Biochemist: The target is the bacterial molybdopterin synthase sulfur carrier subunit: MTTHGGMLTVRLVLFAQYRELLGDRERSVEVSEGTTPRALLARLSAGNSRLEALQAVVRFLVNSEFVSGEEPLQEGDELAFVPPVAGG

The starting minibinder is: MTVYELAERLLAEELLRELGDERRARREARRIMRNFERGDTEQLTESERDGAIIFLRVAAKRLAAQ

The predicted pose of the binder on its target:
Amino acid sequence: MTTHGGMLTVRLVLFAQYRELLGDRERSVEVSEGTTPRALLARLSAGNSRLEALQAVVRFLVNSEFVSGEEPLQEGDELAFVPPVAGG
Amino acid sequence: MTVYELAERLLAEELLRELGDERRARREARRIMRNFERGDTEQLTESERDGAIIFLRVAAKRLAAQ
Repeated sequence: MTTHGGMLTVRLVLFAQYRELLGDRERSVEVSEGTTPRALLARLSAGNSRLEALQAVVRFLVNSEFVSGEEPLQEGDELAFVPPVAGG
Repeated sequence: MTVYELAERLLAEELLRELGDERRARREARRIMRNFERGDTEQLTESERDGAIIFLRVAAKRLAAQ
């Protein structure tokens, strides 16, 4: 377990529009305890209209399982934002 | 059940949410996964290619948990 003054490390895996808009395929992000997938996405989306629009249709994967996005992340979680497959 | 078979089923469930049409969702999931499995990725959009990867990961996780 690795924490930094109440911070957790989460590994983002970025696909499709998220990879295009947020950069690399994978990156580590530090979040405070209690942060949910939805809250983290909102933070990352701030100021980018394309990312903000995706929030309405996004699904969340934590450790390769679909979740609601309303439960707190844990140290070392792998998180992916899943955009629409048919949106293209 | 293979990982590709499970991924196709899971992708169909997701496409049903997106498209609202069960028959279309199944047809598109099959098309996406067949093309991905064959390496014919030029016939897929970037979203469809990444969708295949995502659902293969989910399927692999579920099969490993059994």

Structural biologist: Every structure here comes from a model, and every binding effect is predicted from those structures rather than measured.

Biochemist: What does the first trial, Q43P+F55Y, do to the binder?

Structural biologist: Predicted affinity is higher, making this the baseline. Loop position 43 has no lasting target contact either way. In helix 3, Tyr55 rests against target Phe66 as phenylalanine did, and binder Ile53 gains contact with target Phe15. Neither substitution can be credited alone.

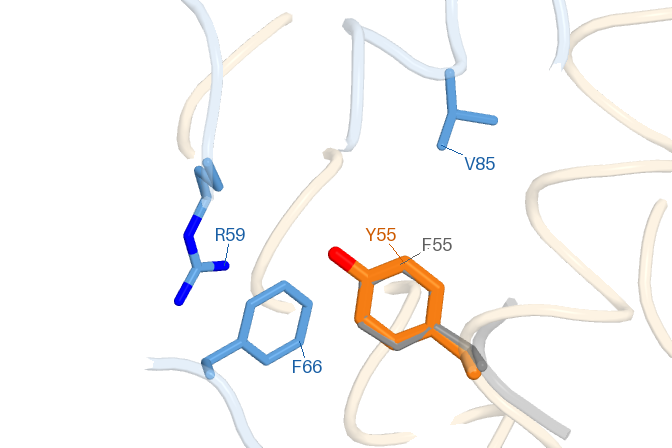
F55Y near target Arg59, Phe66 and Val85, with the old side chain gray, the new orange and target residues blue. These views use one predicted model apiece and draw its polar contacts as dashes; the discussion ignores those that don't recur across predictions.

Biochemist: And T2S+Y55F?

Structural biologist: Predicted binding is weaker, so the baseline stays. Loop position 2 remains off the interface and Phe55 still meets target Phe66, but binder Lys61 loses target Glu65. Tyrosine may suit position 55 better than phenylalanine, though T2S clouds the comparison.

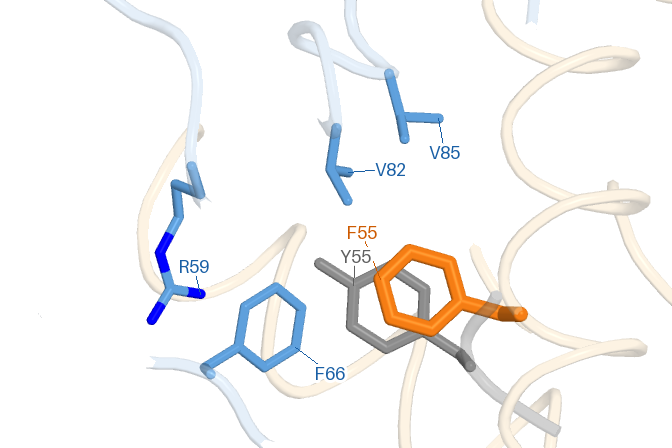
Y55F with target Arg59, Phe66, Val82 and Val85.

Biochemist: How about T2S+E14Q+M33I+E37R?

Structural biologist: The set is predicted to be helpful and becomes the baseline. Only position 14, in helix 1, engages the target, trading a salt bridge with Arg59 for a hydrogen bond. Ser2 and helix 2 residues Ile33 and Arg37 make no persistent contact, so the source of the gain is unclear.

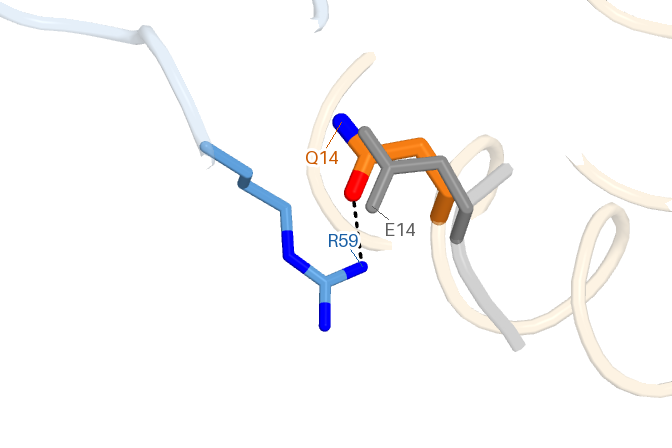
E14Q beside target Arg59.

Biochemist: What happens with E18K?

Structural biologist: Predicted affinity is much lower. In helix 1, Glu18 lies against target Pro84 and hydrogen-bonds to the backbone of Val85 and Ala86. Lysine loses the Ala86 bond, and binder Ser47 leaves Val85. This target loop probably favors a carboxylate, which can accept bonds from successive backbone NH groups.

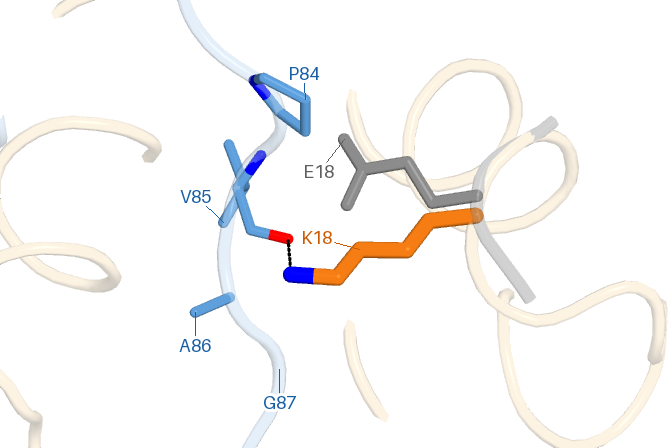
E18K with target Pro84, Val85, Ala86 and Gly87.

Biochemist: And K61E, in helix 3?

Structural biologist: It is predicted to be very harmful. Lys61 hydrogen-bonds to the target's Asn63 backbone and lies along Ser64 and Glu65; glutamate only grazes Ser64. It cannot donate that bond, and Glu65 may repel it. Binder Asp50 and Ile53 also lose target Arg19 and Phe15, respectively.

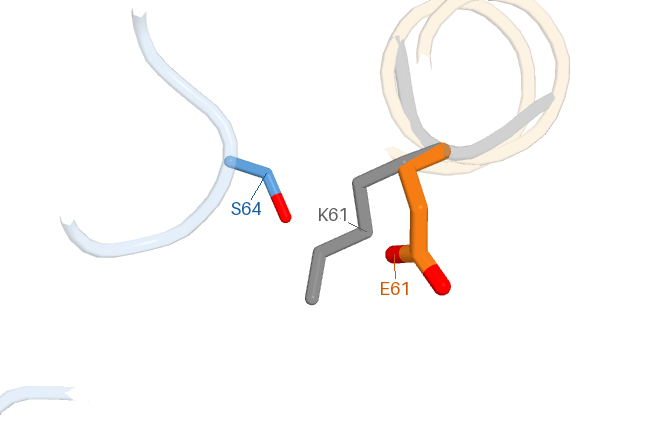
K61E near target Ser64, with the old binder laid onto the new pose.

Biochemist: What about E18W?

Structural biologist: Predicted binding is far weaker. Tryptophan keeps target Pro84 but loses the backbone bonds, while binder Gln14 and Ser47 release target Arg59 and Val85. Bulk seems a poor replacement for hydrogen-bond acceptors.

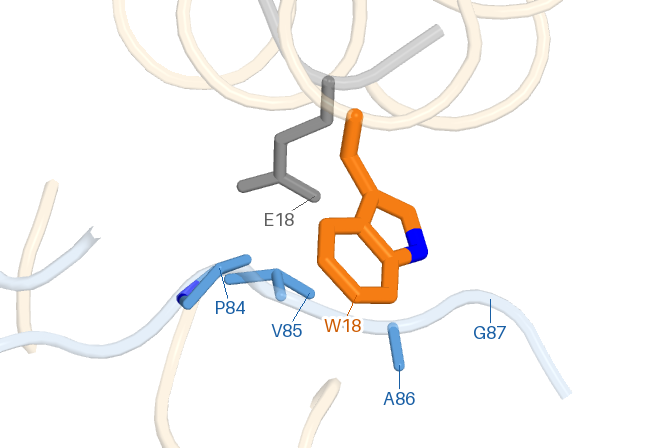
E18W with target Pro84, Val85, Ala86 and Gly87.

Biochemist: And E18Q+D50F?

Structural biologist: Together they give much lower predicted affinity. Gln18 bonds to target Val85 but no longer Ala86. In helix 3, Phe50 touches target Phe15, Ala16, Val82 and Pro83, but gives up aspartate's Ala16 backbone bond and Arg19 salt bridge. Added nonpolar contact and new backbone bonds from binder Ser47 apparently cannot compensate.

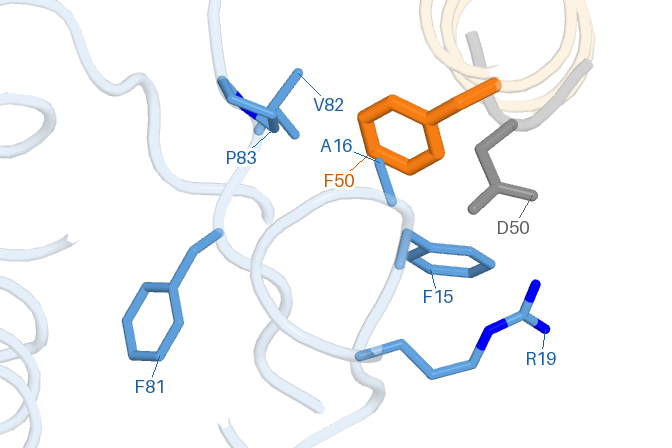
D50F among target Phe15, Ala16, Arg19, Phe81, Val82 and Pro83.

Biochemist: What comes of R17E+E18Q+E48D+R62M?

Structural biologist: Predicted binding is much weaker. Glu17 in helix 1 removes a like-charge pairing with target Arg59 but forms no salt bridge. Gln18 only skims the target's Pro84 loop, and binder Leu11, Leu15 and Ser47 lose Val85. Positions 48 and 62 in helix 3 are marginal before and after. Losing Glu18 is a plausible cause, though not isolated here.

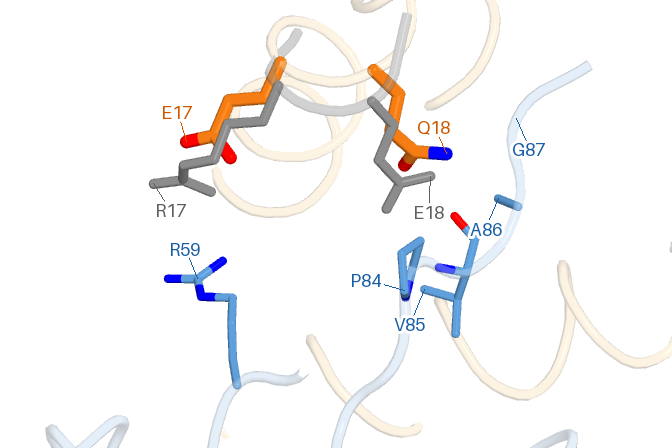
E18Q and R17E with target Arg59, Pro84, Val85, Ala86 and Gly87.

Biochemist: And Y55M?

Structural biologist: This substitution raises predicted affinity and joins the baseline. Methionine keeps the contact with target Phe66, while binder Arg17, Glu18 and Leu19 settle against target Arg59, Val85 and Ala86, respectively. A flexible nonpolar chain may let helix 1 seat more closely than a ring allows.

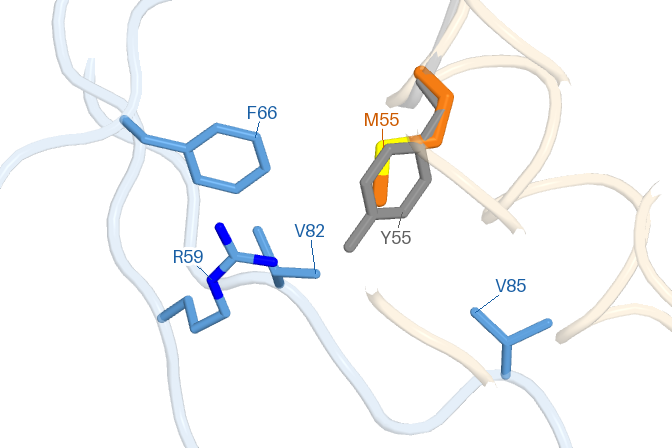
Y55M with target Arg59, Phe66, Val82 and Val85.

Biochemist: How does E46Q fare?

Structural biologist: It is predicted to be strongly harmful. Glu46 in helix 3 forms a salt bridge with target Arg19, whereas the similarly sized glutamine finds no regular partner, suggesting that charge matters. Binder Asp50 also loses target Phe15 and its Ala16 backbone bond, despite new salt bridges farther along the helix.

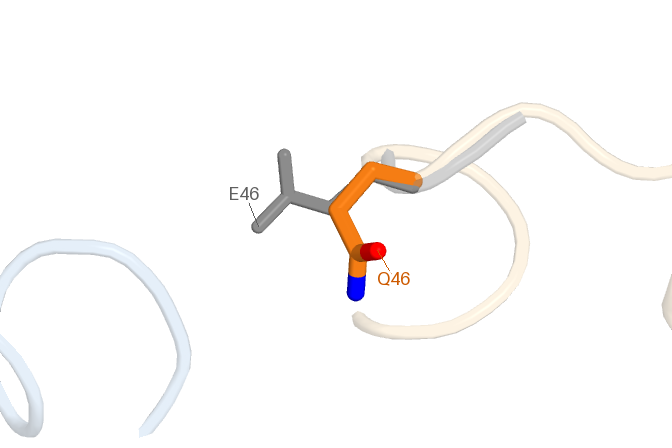
E46Q, with the old binder laid onto the new pose and no target residue close enough to draw.

Biochemist: And S47Q+M55Y?

Structural biologist: Predicted affinity is lower. In helix 3, Gln47 keeps target Val85 and adds Gln17, while Tyr55 keeps Phe66. But the contacts that binder Arg17 and Glu18 gained with methionine disappear, consistent with the ring being partly responsible.

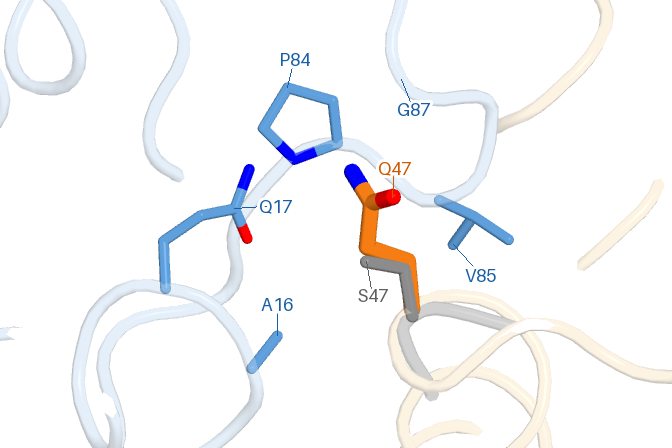
S47Q with target Ala16, Gln17, Pro84, Val85 and Gly87.

Biochemist: What about S47A+I53T?

Structural biologist: Predicted binding is far weaker. Both helix 3 positions keep their target partners, Val85 and Phe15, but binder Asp50 loses Phe15 and its Arg19 salt bridge, and Ile54 loses Pro83. Serine's hydroxyl or isoleucine's nonpolar bulk may help position this helix.

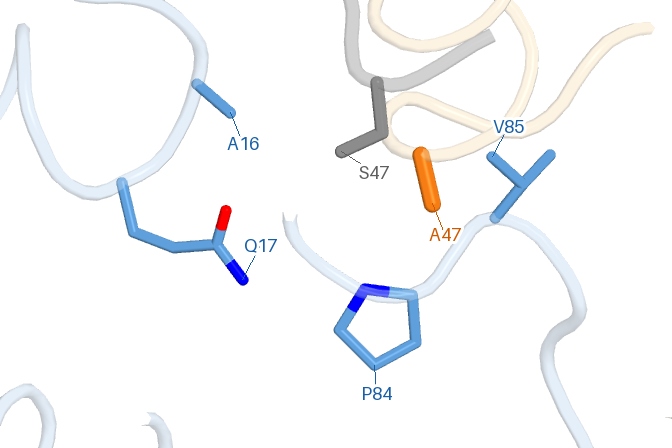
S47A with target Ala16, Gln17, Pro84 and Val85.

Biochemist: And R17D?

Structural biologist: Predicted affinity is much lower. Binder Arg17 rests against target Arg59 despite their shared charge. The shorter aspartate hardly reaches it, and binder Ile54 loses target Pro83. Arginine's reach and flat guanidinium may outweigh the repulsion, though the contacts scarcely explain so large a drop.

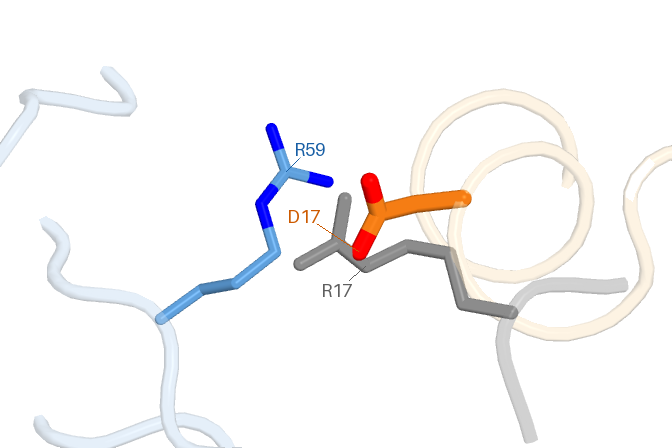
R17D beside target Arg59.

Biochemist: What does Q14S+D50E+G51A+R57K do?

Structural biologist: The combination is predicted to be very harmful, and the binder has no reliable modelled placement. In the baseline, Gln14 bonds to target Arg59, while in helix 3 Asp50 holds target Ala16 and Arg19, Gly51 brushes Val85, and Arg57 pairs with Glu78. What replaces those contacts is unknown, so no single substitution can be blamed.

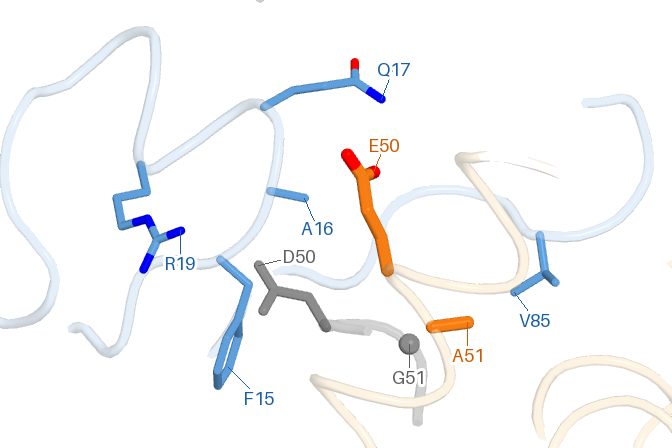
D50E and G51A with target Phe15, Ala16, Gln17, Arg19 and Val85.

Biochemist: And E48I?

Structural biologist: Predicted binding is weaker. Either side chain only grazes target Val85. Binder Ser47 swaps its Val85 packing for a backbone bond, and Leu19 and Ile54 lose target Ala86 and Pro83. The effect looks indirect.

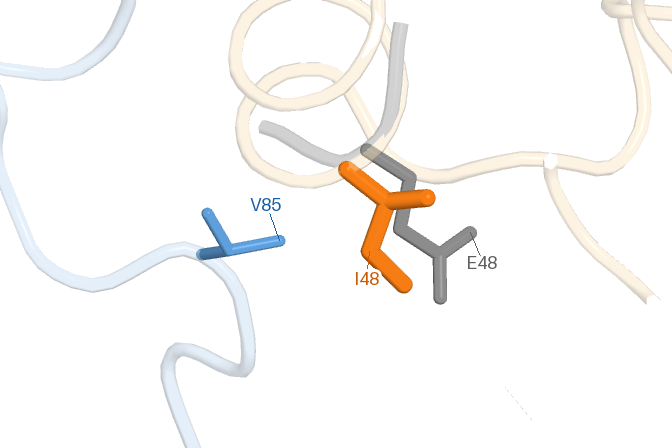
E48I near target Val85.

Biochemist: How about S47A+D50E?

Structural biologist: The pair gives far lower predicted affinity. Ala47 still meets target Val85. Glu50 keeps the Ala16 and Arg19 bonds and adds a salt bridge to target Arg25, but loses Phe15. Binder Ile54, Val58 and Lys61 lose target Pro83, Phe66 and Asn63, respectively. The longer acid may displace helix 3, although S47A could contribute.

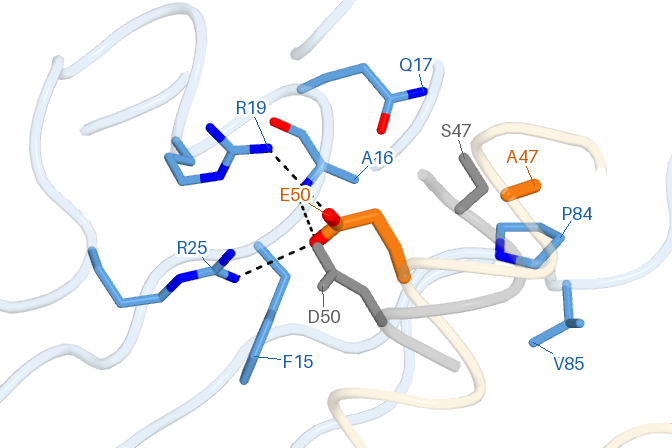
D50E and S47A with target Phe15, Ala16, Arg19, Arg25 and Val85.

Biochemist: And R17K+E18M?

Structural biologist: Predicted binding is much weaker. Lys17 stays near target Arg59's positive charge without arginine's close contact. Met18 keeps Pro84 but loses the backbone bonds, and binder Leu15 and Leu19 leave target Ala86. That fits a need for glutamate at 18, though both substitutions may matter.

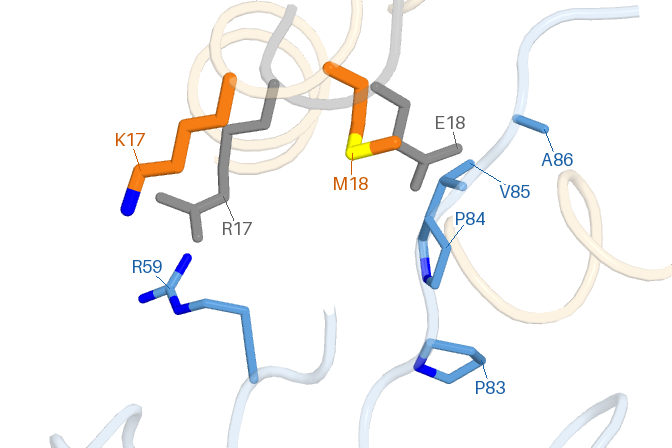
E18M and R17K with target Arg59, Pro83, Pro84, Val85 and Ala86.

Biochemist: Which design is best overall?

Structural biologist: The baseline carrying T2S+E14Q+M33I+E37R+Q43P+F55M, with a confidently modelled interface and far higher predicted affinity than the start: MSVYELAERLLAEQLLRELGDERRARREARRIIRNFRRGDTEPLTESERDGAIIMLRVAAKRLAAQ

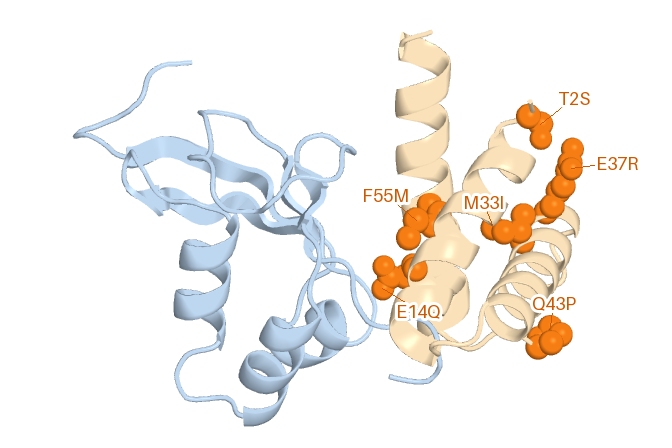
The final complex, with the target pale blue, the binder pale orange and side chains that differ from the start as orange spheres.

Biochemist: So what does this target want from a binder?

Structural biologist: On helix 1, the predictions favor Glu18 bonding to the target's Val85 and Ala86 backbone, with leucines at 11, 15 and 19 covering that loop, and Gln14 and Arg17 meeting target Arg59.

On helix 3, they favor Glu46 and Asp50 facing target Arg19, small polar Ser47 beside Val85, and nonpolar Ile53, Ile54, Met55 and Val58 over the patch formed by target Phe15, Leu61, Phe66 and Val82. Positive Arg57 and Lys61 complement target Glu78 and Glu65. Support is firmest for Arg17, Glu18, Glu46, Met55 and Lys61, each tested alone.

The predictions disfavor replacing Glu18, neutralizing Glu46, putting an acid at 17 or 61, and using isoleucine at 48 or tyrosine in place of Met55. Designs that enlarge Asp50 or alter Ser47 also fare worse, though always alongside other substitutions.